A minibinder for a Paraburkholderia PhoU domain-containing protein

The target is a PhoU domain-containing protein from Paraburkholderia, possibly a single domain of it. The site is a helical surface of hydrophobic side chains interspersed with histidines and other polar groups.

Target sequence: MLLRMLHGSVTGSFHRAQALLVSGRPQTAAQLIADKQALRRLERSARERHLERLRDGQPDSMASSSLHLDVLRDLLRIQSHICALAYPLLERDKADEAAAQA

Starting binder, 92 residues: SDEEEKEKIMLFLLEAAKEIVRKNGGNGEVDLDKIEEILEKYKNDDEATEEAKEILEKILEIFRKAKKKASKIAAYIAVELMLVAEILELFQ

The binder engages through two helices. Helix 1 runs along the target from S64 to H81, with a salt bridge from binder K18 to target D74, while helix 4 stretches from target L85 past F14 and L75 to H7. All structures and binding effects here come from modeling, and none has been tested by experiment.

The first design, F91M, is predicted to bind better than the start. At the end of helix 4, methionine touches the same target residues as phenylalanine did: H7, H68, V71 and L72. The contacts do not explain the gain, though a flexible chain may fit more easily than a ring. This becomes the current lead.

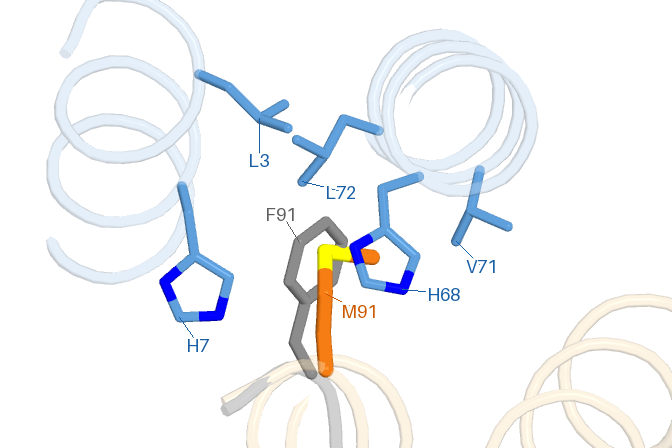
F91M, with the old side chain gray, the new one orange, and target residues including H7, H68, V71 and L72 blue. Here and below, any dashes link polar atoms that lie close in one sampled model; the text follows the consensus of the predictions, so the two can differ.

With L14V, computed binding is essentially unchanged. The smaller valine still reaches target V71 and D74 from helix 1, so leucine's full length seems unnecessary. The current lead keeps leucine.

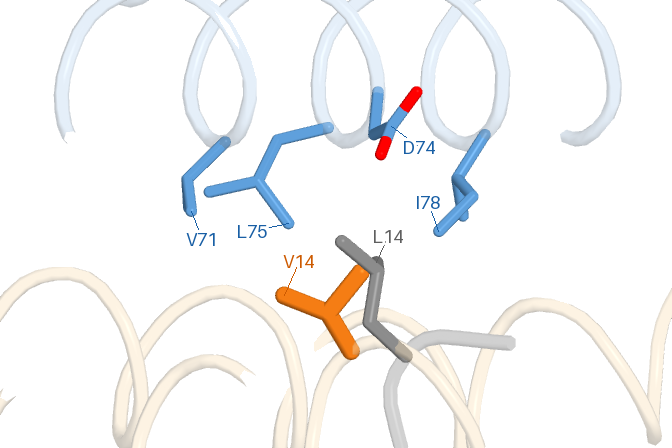
L14V beside target V71, D74, L75 and I78.

L88Q is strongly disfavored by the calculation. This helix 4 leucine nestles against target V10, T11 and L75 and makes a backbone hydrogen bond to H7. With glutamine, the binder cannot be placed reliably, probably because burying an amide in that largely nonpolar patch is costly.

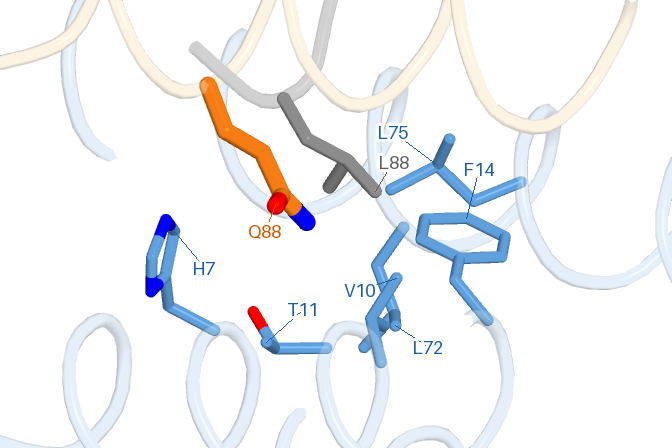
L88Q among target H7, V10, T11 and L75.

For G28M+V84Y, predicted affinity decreases sharply. The loop methionine adds contacts with target A84 and L85. On helix 4, tyrosine retains valine's partners, target F14 and L75, reaches V10 and hydrogen bonds to Q79, while binder I77 loses target A86. Despite the added contacts, the ring may crowd the interface, although either edit could be responsible.

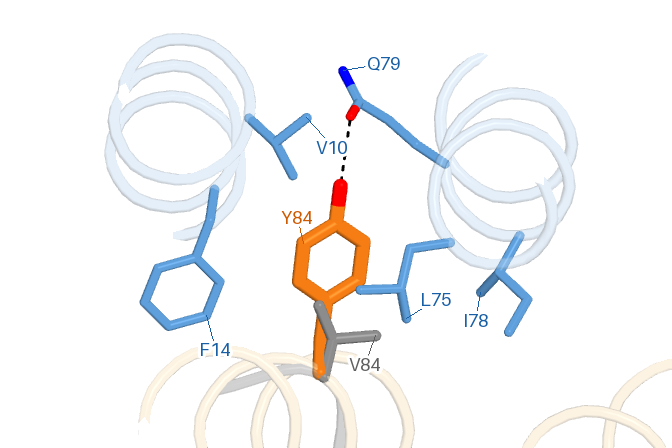
V84Y with target V10, F14, L75 and Q79.

E3P+I77V+E80Y+L81K is predicted to bind worse. On helix 4, V77 trades target I82 and A86 for Q18, Y80 adds target I78, and K81 keeps target Q18 but gives up F14 and A17. The proline loses only a glancing contact with target S64. Poorer hydrophobic coverage is a plausible cause, but the edits cannot be separated.

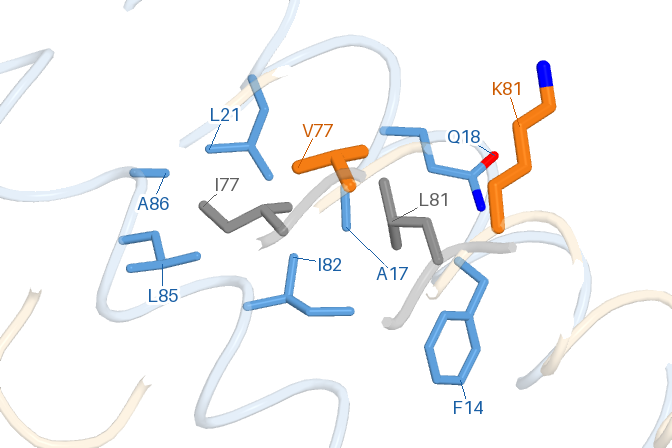
I77V and L81K facing target F14, A17, Q18, L21, I82 and A86.

L14M leaves predicted affinity about where it was. Methionine stays on target D74 and exchanges V71 for L75 and I78, while binder M10 picks up target L67. The position appears to accept several aliphatic shapes, and the current lead stands.

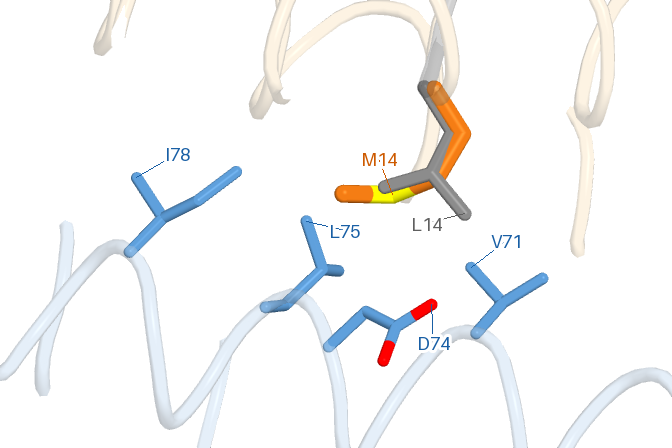
L14M alongside target V71, D74, L75 and I78.

With E61K+I73N, computed binding goes up. Binder position 61, on helix 3, has no lasting target contact either way. On helix 4, isoleucine lay against target L85 and L89, whereas asparagine only grazes L85. Nearby, binder I77 moves from target A86 to L85, binder V84 gains target I78, and binder E80 loses target I82. Repacking or the change in charge might contribute, but the contacts give no clear answer. Both edits enter the current lead.

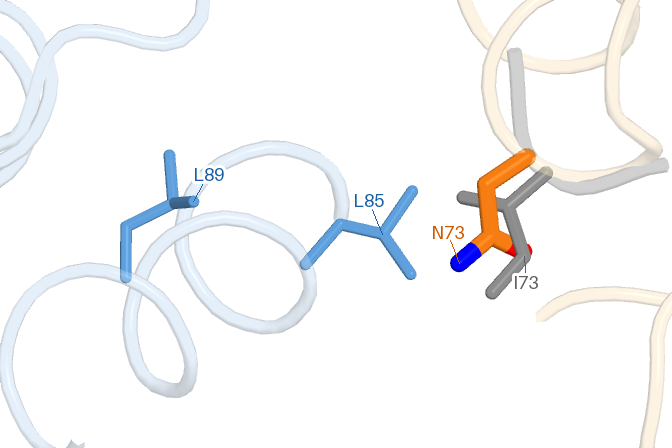
I73N near target L85 and L89.

E3L+E7M+G25S+L88S is predicted to bind much worse. Binder positions 3 and 25 are peripheral, but M7 loses glutamate's hydrogen bond to target S64. S88 keeps only target V10, letting go of H7, T11 and L75, and the binder shifts. Given the earlier glutamine result, losing this leucine is the likeliest cause.

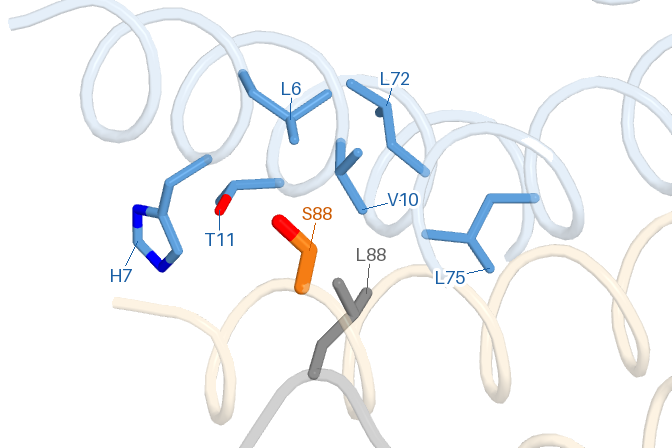
L88S with target H7, V10, T11 and L75.

For E3K+L88V, computed binding goes down steeply. Lysine, like glutamate before it, just brushes target S64. Valine holds target H7 and V10 but loses T11, L75 and the backbone hydrogen bond, and the binder settles differently, with its L81 off target F14. Position 88 seems to need leucine's reach as well as its hydrophobicity.

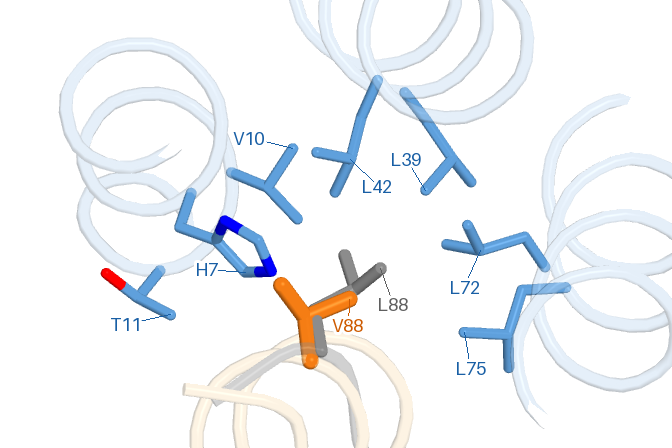
L88V near target H7, V10, T11 and L75, with the old binder superimposed on the new pose.

L11Y decreases predicted affinity. Leucine on helix 1 rests against target L67, while tyrosine finds no stable partner. Presumably the larger, rigid ring cannot reproduce that fit between two leucines.

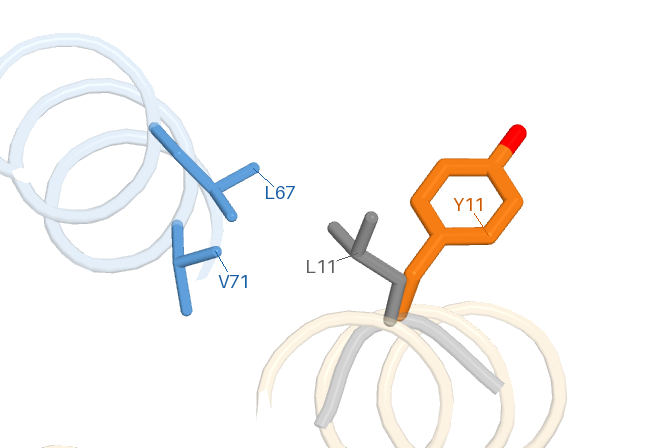
L11Y next to target L67 and V71.

E80I+L81A is heavily disfavored by the calculation. I80 contacts target I82 where glutamate contacted I78, and A81 retreats from target F14 and A17, scarcely reaching Q18. Binder K18 also loses its packing against target D74, as does binder V84 against I78. Uncovering target F14 may be costly, though removing the glutamate could matter too.

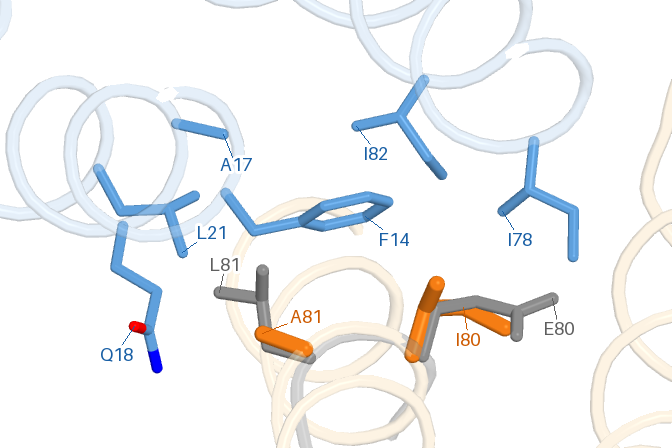
E80I and L81A opposite target F14, A17, Q18, I78 and I82.

With A17Y+M91Y, predicted affinity decreases greatly, and no convincing complex emerges. Binder A17, on helix 1, sat just within reach of target I78, and binder M91 lay among target H7, H68, V71 and L72. Either spot may lack room for tyrosine, although position 91 did accommodate phenylalanine at the start.

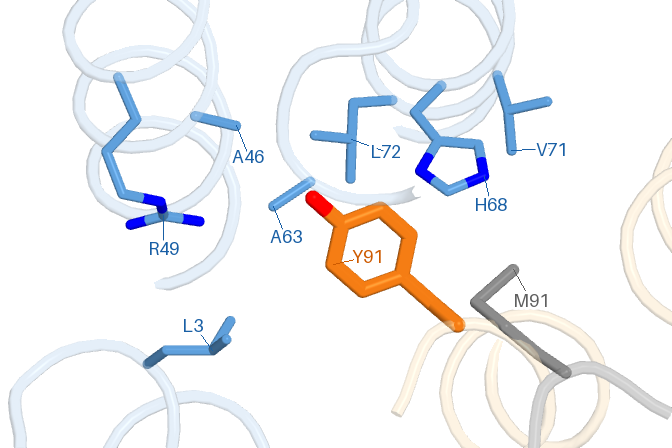
M91Y amid target H7, H68, V71 and L72.

V30P+Y76M+L81A+A85L is favored by the calculation. A81 again makes only light contact, but now binder L85, one helical turn along, covers target F14, H15 and Q18 from a previously unengaged position. It plausibly takes over the old leucine's job, which would explain why L81A is tolerated here.

Meanwhile, binder M76 stays against target H81 and L85 without tyrosine's hydrogen bond to H81, and binder E80 now bonds to that histidine. Binder N73 hydrogen bonds to the backbone of target L85, a residue the loop proline also skims. No edit can be credited alone, and all four pass into the current lead.

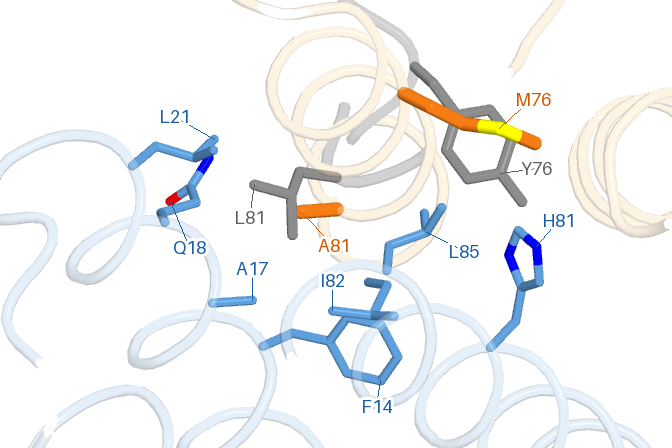
L81A and Y76M with target F14, A17, Q18, H81 and L85.

L14K+M76T is predicted to bind far worse, with no dependable placement of the binder. Lysine could in principle pair with target D74, but it also brings charge to where leucine met target V71, and the substitutes tolerated here were both nonpolar. Threonine may also be too short to span target H81 and L85 as methionine did.

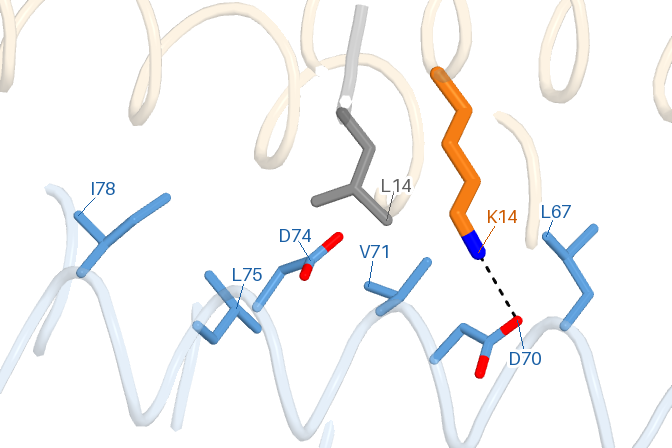
L14K beside target D70, V71, D74 and L75.

For E7H+M10Y+L14K+A81Y, computed binding goes down drastically and the binding mode is uncertain. The helix 1 edits replace the side chains that hydrogen bonded to target S64 and lay along L67, V71 and D74, while Y81 adds bulk near binder L85. The recurring lysine is a suspect, but it has not been tried alone.

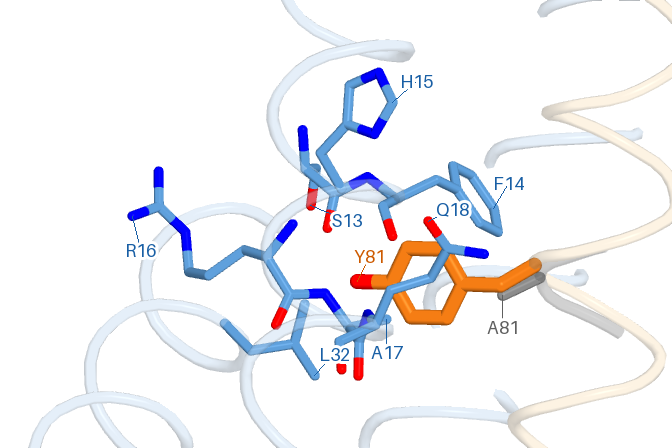
A81Y near target F14, A17 and Q18, with the variant superimposed on the earlier design's pose.

E7D+I87F is strongly disfavored by the calculation, which yields no trustworthy arrangement of the two chains. Aspartate keeps the charge but may fall short of target S64 and L67, which glutamate reached. On helix 4, phenylalanine may be too bulky where isoleucine met target L75. Either could account for the loss.

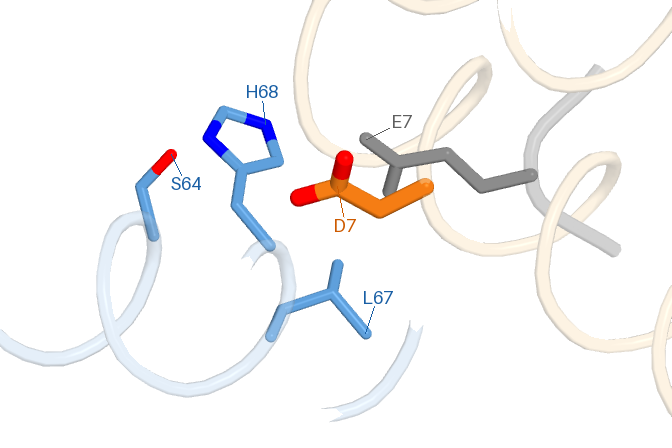
E7D with target S64, L67 and H68.

The best design overall is V30P+E61K+I73N+Y76M+L81A+A85L+F91M, which has a confidently modeled interface and is predicted to bind far better than the start.

Final sequence: SDEEEKEKIMLFLLEAAKEIVRKNGGNGEPDLDKIEEILEKYKNDDEATEEAKEILEKILKIFRKAKKKASKNAAMIAVEAMLVLEILELMQ

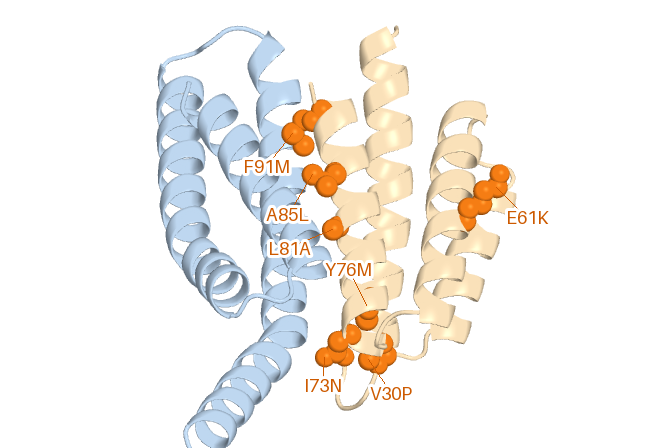
The final complex, with the target pale blue, the binder pale orange, and side chains that differ from the start as orange spheres.

Against this target, the predictions favor a closely fitted aliphatic face on binder helix 4. The clearest preference is leucine at 88, reaching target V10, T11 and L75, and methionine is preferred to phenylalanine at 91. Binder I77, V84 and I87 fill out that face, with a leucine at 81 or 85 to cover target F14. In the best model, binder M76 lies over target H81 and L85, while binder E80 and N73 supply hydrogen bonds to them.

On helix 1, the favored pattern is leucine at 11, a moderately sized nonpolar residue at 14, and the retained M10, flanked by E7 and K18 pairing with target S64 and D74. The predictions argue against polar or shorter residues at binder position 88 and tyrosine at 11. Less certainly, since these came in combinations, they also argue against lysine at 14, leaving target F14 without a leucine partner, and adding aromatic bulk at binder positions such as 84 and 87.